# Reading a minibinder interface, side chain by side chain

Our starting design was an 84-residue minibinder, modelled with two helices lying against the UPF0122 protein CLOSPI_00943, from the Terrabacteria group.

Target sequence: MESSLEKKQRVNLLMDCYGDLLTEKQQMYLDYYYHDDYSLSEIAEILDVSRNAVFDNLKKAVHLLENYEEKLQLMKKHQERLDLIKRIEDDMSLEHKEIVEYLEMLRKI

Starting design: MSDEEERRQARLEETLVRLLADAKAIHEARFDRVIPQFRRNGGLSKSDLLSAALDAVQEAEEDEEELIEEAKELADEADDDDDD

Computed backbone of the complex, before any changes:
């Protein structure tokens, strides 16, 4: 199970990829909760809505982000690209052919 | 979820899939220029190759970010036309 901290980190990464595809209202809810760490009750007071409405809007916005990632995989691509570059960078003993193999993998991502 | 919202999301996803396929071709072309230079004697050093690869990846990700913004604008324009 993903921890609360890991969940917030994931949602913020998804927002970096797909946040512009969300409505202003959806972005606002996610920013308050995941970026600025307001509680559900604080958000409810600020926006003059029920706590359940805050929760429902957050849940819907997160589901949209996860659906975009399921179909487009931009966050996963970013992580794979960084991992491969780091492997090449960190292992100065790699042979020429091994580096070419990593570059071909980067080309395909 | 309303039918209108589902249709808007489907149009965004379809548009993005198409645009990202075009961006992938550009990404592949960047690497097609880099990889042969590393294979040649007297070509790029490992350090220069890593820099070129990082630059190519950064440009691909910038292209992808710009396409996200463009797709949203296209979807918003379609919704405005429907209101009239």
């Amino acid at each position: 199970m993903e921890s609360s901290l890991e969940k917030k980190q994931r949602v913020n990464l998804l927002m970096d990829c797909y946040g512009d595809l969300l409505t202003e209202k959806q972005q606002m809810y996610l920013d308050y909760y995941y970026h600025d760490d307001y509680s559900l009750s604080e958000i409810a007071e600020i926006l003059d809505v029920s706590r359940n409405a805050v929760f429902d809007n957050l849940k819907k916005a997160v589901h949209l982000l996860e659906n975009y990632e399921e179909k487009l995989q931009l966050m996963k691509k970013h992580q794979e690209r960084l991992d491969l570059i780091k492997r090449i960078e960190d292992d100065m003993s790699l042979e020429h052919k091994e580096i070419v193999e990593y570059l071909e993998m980067l080309r395909k991502i | 979820m309303s039918d209108e919202e589902e249709r808007r999301q489907a149009r965004l996803e379809e548009t993005l899939v198409r645009l990202l396929a075009d961006a992938k071709a550009i990404h592949e072309a960047r690497f097609d220029r880099v990889i042969p230079q590393f294979r040649r004697n007297g070509g790029l050093s490992k350090s220069d190759l890593l820099s070129a690869a990082l630059d190519a990846v950064q440009e691909a990700e910038e292209d992808e970010e710009e396409l996200i913004e463009e797709a949203k604008e296209l979807a918003d324009e379609a919704d405005d036309d429907d209101d009239d």

Binder helix 1 ran from the target's L21 and Y68 to its H96–K108 stretch. Helix 2 crossed the target's I88, I85 and R81 and returned toward L21. All structures and outcomes we will see were computed, and none was measured. We compared each variant with the reference, meaning the best design up to that point.

## 1. L16->I/I68->S

We began with binder L16, which rested on target L21 and L72, and binder I68, which met target L21 and L74. The modelled interface deteriorated sharply. Isoleucine 16 kept both partners, but serine 68 only grazed target L21. A small polar side chain probably covered these leucines poorly, though the β-branched isoleucine may also have cost something.

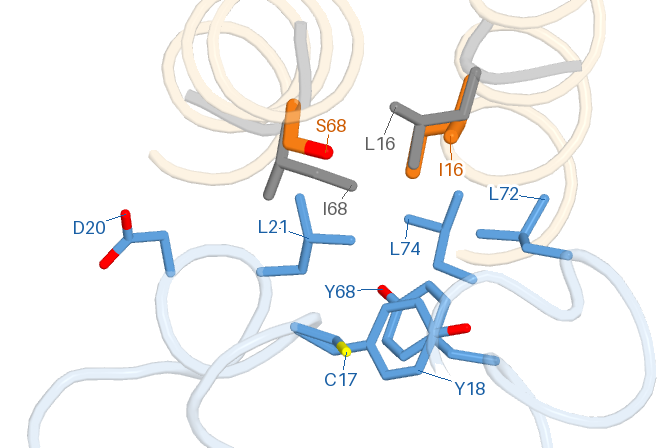
L16->I/I68->S near target L21, L72 and L74, with old side chains in gray, new ones in orange and target residues in blue. Only one of the repeated predictions is pictured each time, with dashes for its possible hydrogen bonds; a bond that most other predictions lack is treated as absent in the text.

## 2. Q9->E/F38->Y

Binder Q9 lay against target Y68. Binder F38 touched target H96, I99 and V100, with a backbone hydrogen bond to H96. The pair was predicted to be tolerated, without gain, and the reference stayed. Glutamate 9 made only faint contact, while tyrosine lost the hydrogen bond but kept all three neighbors, as suits a similar ring.

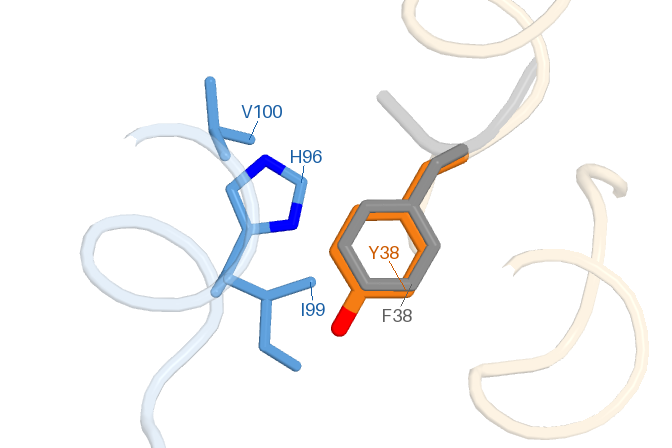
F38->Y beside target H96, I99 and V100.

## 3. E13->P/L16->W

Binder E13 hydrogen-bonded to target N67, touched Y68 and formed a salt bridge with K71, while binder L16 sat on the target's leucines. The calculation strongly disfavored this variant and could not place it reliably. Proline disrupts helices and tryptophan needs much more room than leucine, so either could have been responsible.

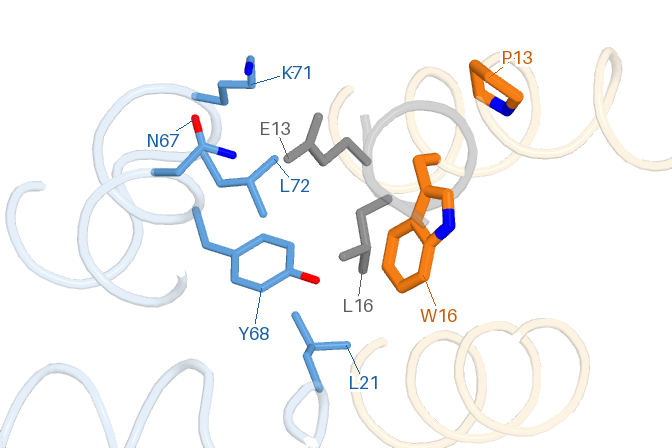
E13->P/L16->W laid onto the earlier pose, with target L21, N67, Y68, K71 and L72.

## 4. E28->D/I68->M

Here binder E28 leaned on target R107, and binder I68 on target L21 and L74. The variant was inferior by the score. Both new residues kept those partners, while binder K24 moved its hydrogen bond from the backbone of target K108 to that of R107. The contacts offered no clear explanation, although flexible methionine may have fitted less snugly.

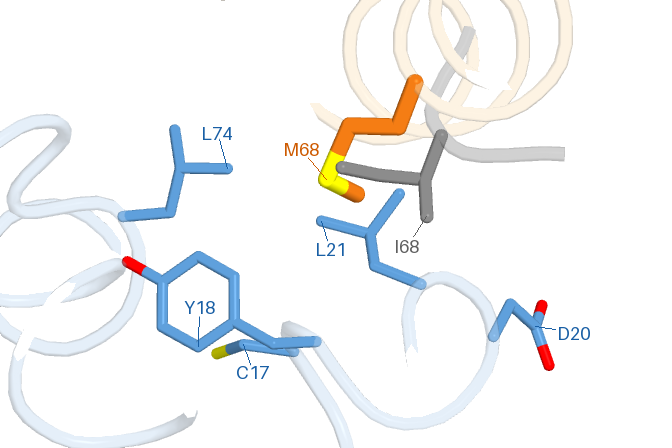
I68->M near target L21 and L74.

## 5. E28->D/E64->R

The same shortening of binder E28, beside target R107, now accompanied a charge reversal at binder E64, which touched target L74 and formed a salt bridge with R81. This was predicted to be severely damaging, and no dependable pose emerged. Repulsion between the new arginine and target R81 was a plausible cause.

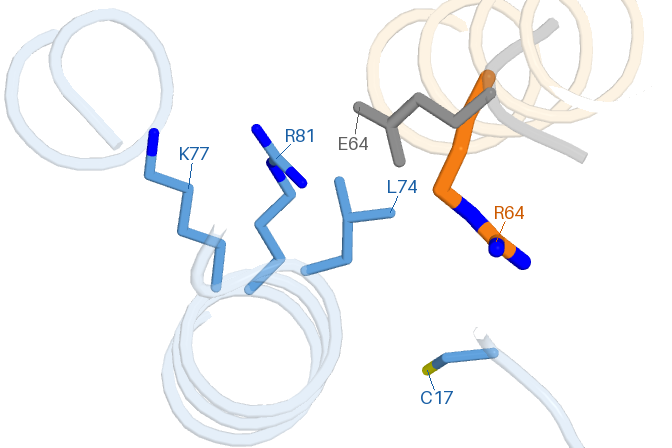
E64->R with target L74, K77 and R81.

## 6. F38->L/K46->R

Binder F38 lay against target H96, I99 and V100. Binder K46 touched target I88 and I99 and hydrogen-bonded to the backbone of I88 and D91. These substitutions were expected to enhance affinity, and both entered the new reference.

Arginine bonded to the backbone of target I88 and E89 and lay against M92 and I99. Leucine kept only the backbone bond to target H96, which binder N41 and L49 now also reached. Arginine's several hydrogen-bond donors may have suited the exposed carbonyls, and the smaller leucine may have let its neighbors settle, but neither substitution was tested alone.

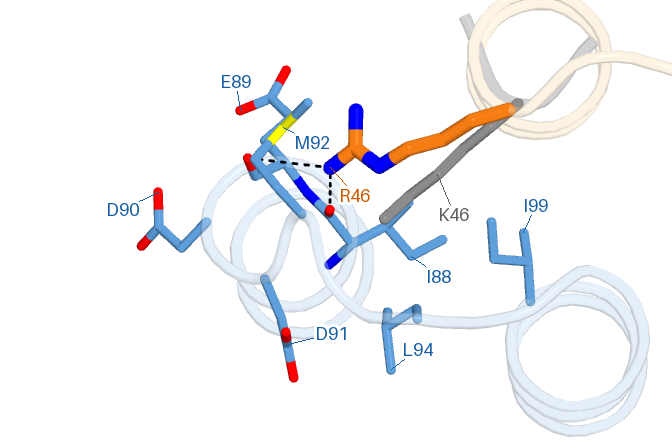
K46->R among target I88, E89, D91, M92 and I99.

## 7. L38->K/R39->L

In that reference, binder L38 made its backbone bond to target H96, while binder R39 touched target V100 and paired with E104. With both replaced, the modelled interface deteriorated. Lysine found no lasting partner, and leucine 39 retained only target V100. Losing the salt bridge probably mattered, as may putting a charge beside a largely nonpolar patch.

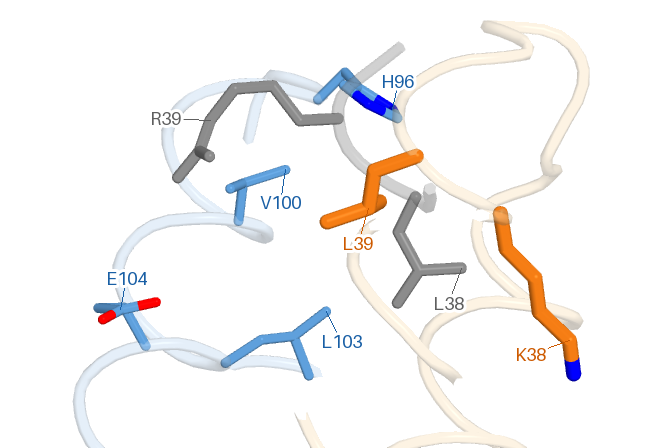
L38->K/R39->L near target H96, V100 and E104.

## 8. L44->P/E64->I

Binder L44, in the loop, just brushed target H96, and binder E64 held its salt bridge to target R81. The result was far inferior by the score. Isoleucine still touched target L74 but could not pair with R81, again suggesting a need for negative charge. Proline may also have strained the loop, since binder N41 lost its bond to target H96.

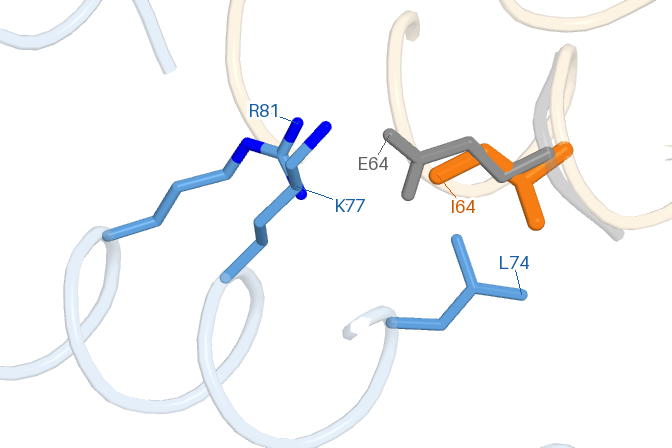
E64->I with target L74, K77 and R81.

## 9. G42->T/V57->Y

Binder G42 lay at the fringe of target H96, whereas binder V57 sat among target R81, I85 and L106. A large reduction in affinity was predicted. The pose shifted, and neither new residue held a consistent contact. Tyrosine was probably too large for the valine's site, though threonine could also have distorted the loop.

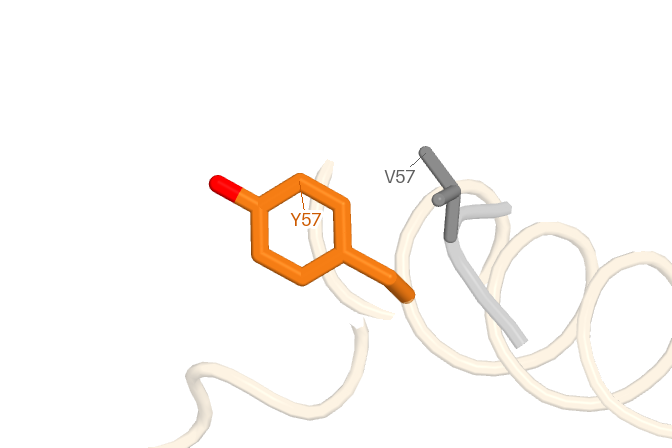
V57->Y, with the old binder laid onto the new pose and no target residue close enough to draw.

## 10. E13->Q/E61->S

Now consider two binder glutamates: E13 engaged target N67 and K71, and E61 had a hydrogen bond to target H78 and a salt bridge to R81. Replacing them was disfavored by the calculation. Glutamine touched only target Y68, and serine scarcely reached H78. The lost polar contacts likely explained this, though we could not apportion the cost.

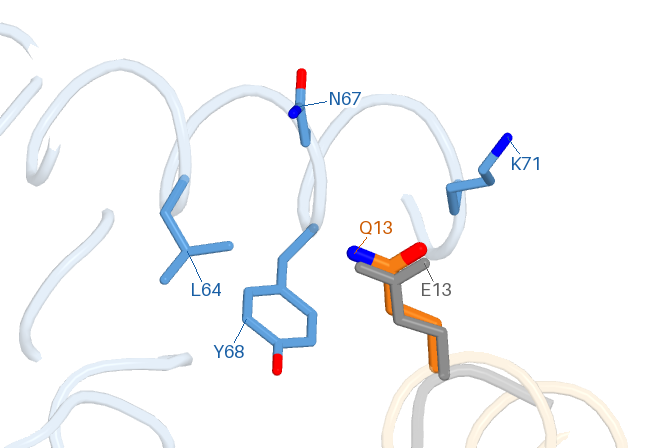
E13->Q near target N67, Y68 and K71.

## 11. L12->F/E28->D

Binder L12 was only skimming target Y68, and binder E28 rested against target R107. The score was essentially unchanged, so we kept the reference. Phenylalanine reached target L21 as binder L16 lost it, and aspartate formed a salt bridge with target R107 as other hydrogen bonds nearby were lost. Gains and losses may have cancelled. Aspartate's acceptability here pointed toward the accompanying substitutions in variants 4 and 5.

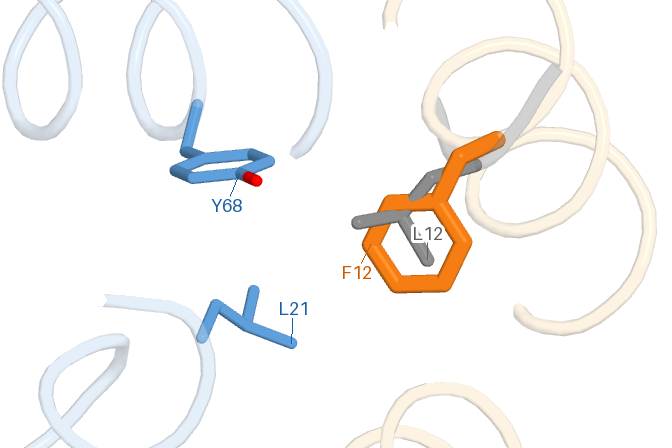
L12->F beside target L21 and Y68.

## 12. E28->Q/A53->I

This variant changed binder E28, beside target R107, and binder A53, lightly touching target I85, I88, L103 and L106. It was predicted to be damaging. Glutamine stayed against target R107 and isoleucine met L103, but binder K24 and R46 each lost a hydrogen bond to the target backbone. Extra bulk may have propped the surfaces apart, or the missing charge may have mattered.

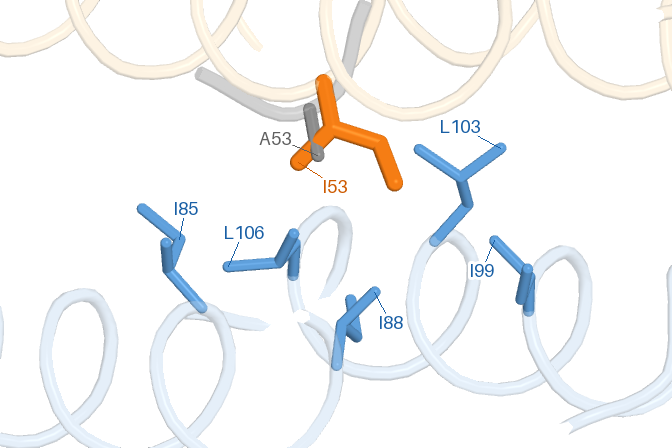
A53->I among target I85, I88, L103 and L106.

## 13. L16->P/D32->E

Binder L16 contacted target L21, Y68 and L72, and binder D32 paired with target R107. The modelled interface deteriorated greatly. Glutamate preserved the salt bridge, but proline kept only target L72, and binder E13 lost its bond to target N67. A proline-distorted helix was the likelier explanation.

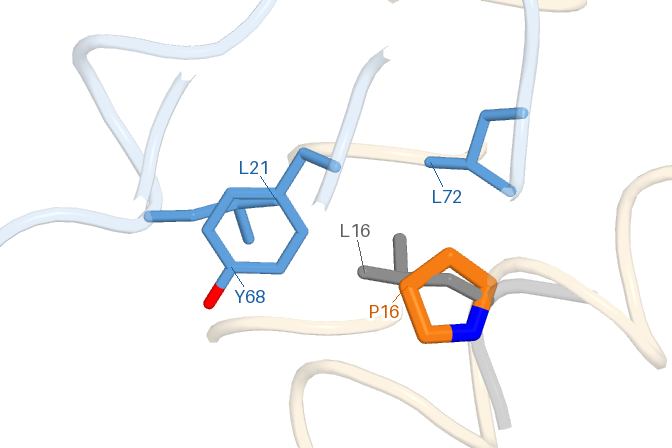
L16->P with target L21, Y68 and L72.

## 14. L38->H/A71->G

We returned to binder L38, with its backbone bond to target H96, alongside binder A71, which had no regular target partner. The calculation showed no real preference, and neither substitution was kept. Histidine bonded to target H96 and touched V100, but binder N41 and R39 lost contacts with those same residues, perhaps an even trade. Glycine stayed off the interface.

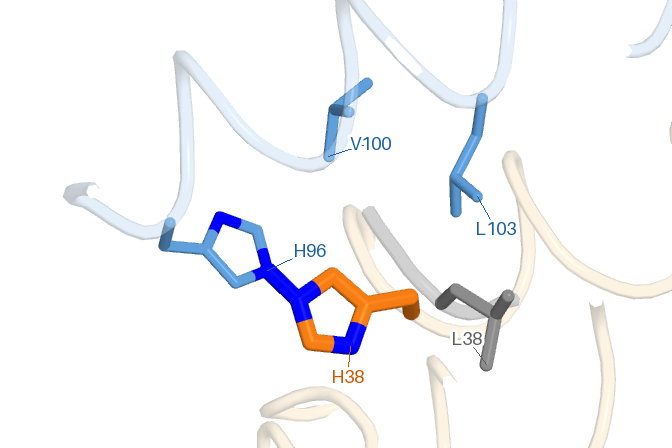
L38->H near target H96, V100 and L103.

## 15. A23->I/E69->K

Binder A23 made no persistent target contact, and binder E69 sat near target D20, acid facing acid. This variant was superior by the score and became the reference, carrying both substitutions forward. Lysine only grazed target D20, so relief from repulsion seemed more likely than a strong new bond. Isoleucine remained off the interface, though it might have helped within the binder.

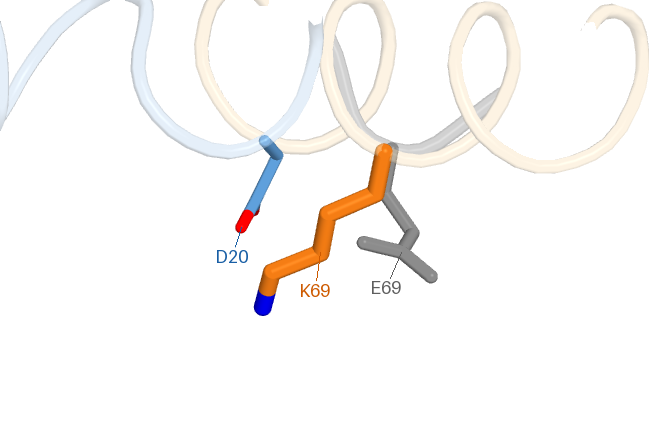
E69->K beside target D20.

## 16. F31->I/E64->Q

Binder F31 covered target L106 and R107, while binder E64 paired with target R81. Substituting both was expected to reduce affinity greatly, and the model gave no trustworthy pose. Glutamine has glutamate's size without its charge, which fitted the earlier losses at this position. Removing the aromatic ring could also have contributed.

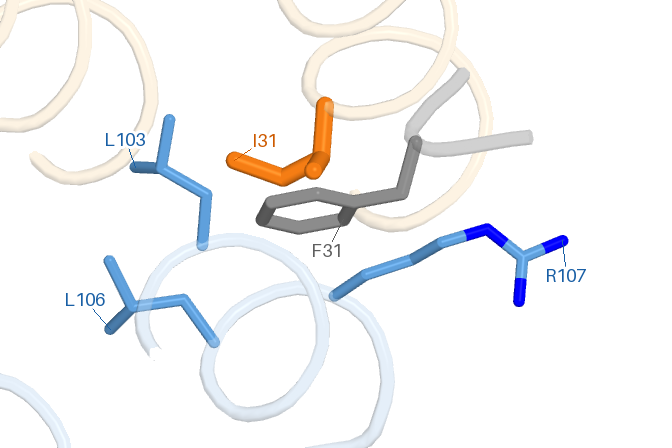
F31->I with target L103, L106 and R107.

## 17. G42->P/D79->A

Binder G42 lightly touched target H96, and binder D79 had no stable contact with the target. The calculation disfavored the pair, leaving the reference in place. Proline settled against target H96 and alanine stayed out of contact, while binder R46 lost target I99 and binder Q9 lost its bond to target Y68. A stiffer loop may have shifted the helices, though other contacts were gained and the cause remained uncertain.

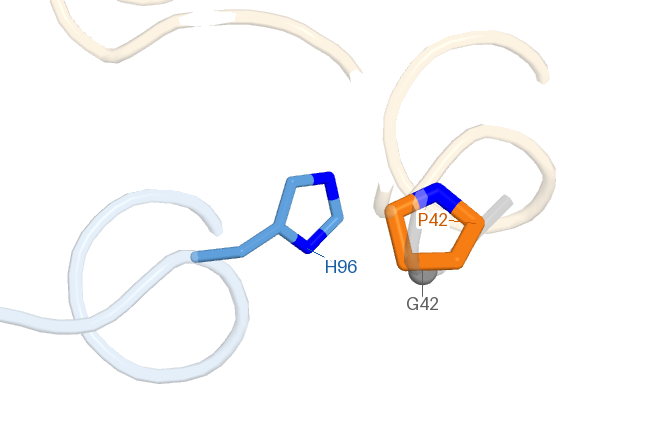
G42->P beside target H96.

## The best design and what this target wants

The best design was variant 15, carrying A23->I/F38->L/K46->R/E69->K. It was far superior to the start by the score, with a confidently predicted interface.

Final design: MSDEEERRQARLEETLVRLLADIKAIHEARFDRVIPQLRRNGGLSRSDLLSAALDAVQEAEEDEEELIKEAKELADEADDDDDD

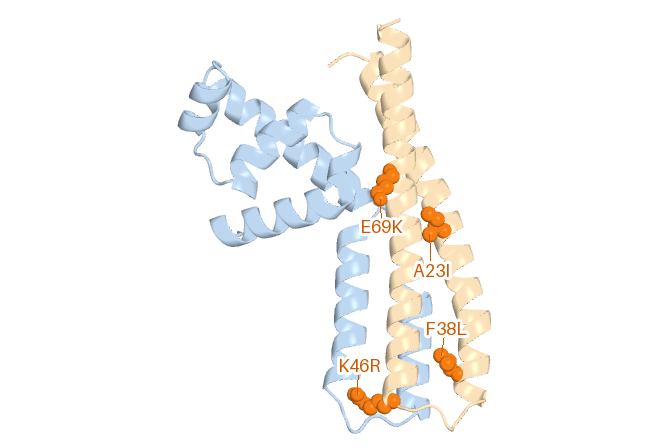
The whole final complex, with the target in pale blue, the binder in pale orange and side chains differing from the start as orange spheres.

What should we take away? Since substitutions came in pairs, each preference is an inference. The predictions favored nonpolar cover for target L21, L72 and L74, with leucine at binder position 16 and isoleucine at 68. They also favored keeping binder F31 against target L106 and R107, and compact residues at binder 53 and 57 near target I85.

Around those contacts, the predictions favored complementary charge: binder E61 and E64 facing target R81, binder E13 facing K71, and binder R39 facing E104. Every variant that replaced binder E64 fared far worse. An acid at binder 32 paired with target R107 throughout the successive references. Arginine at binder 46, reaching the target backbone around I88–D91, was favored together with leucine at 38, where uncharged rings also appeared acceptable. Lysine at binder 69, near target D20, was favored together with isoleucine at 23.

Finally, the predictions favored avoiding proline in helix 1, replacements for glycine 42 or proline at 44 in the binder's loop, added bulk at binder 53 and 57, and like charges facing each other across the interface.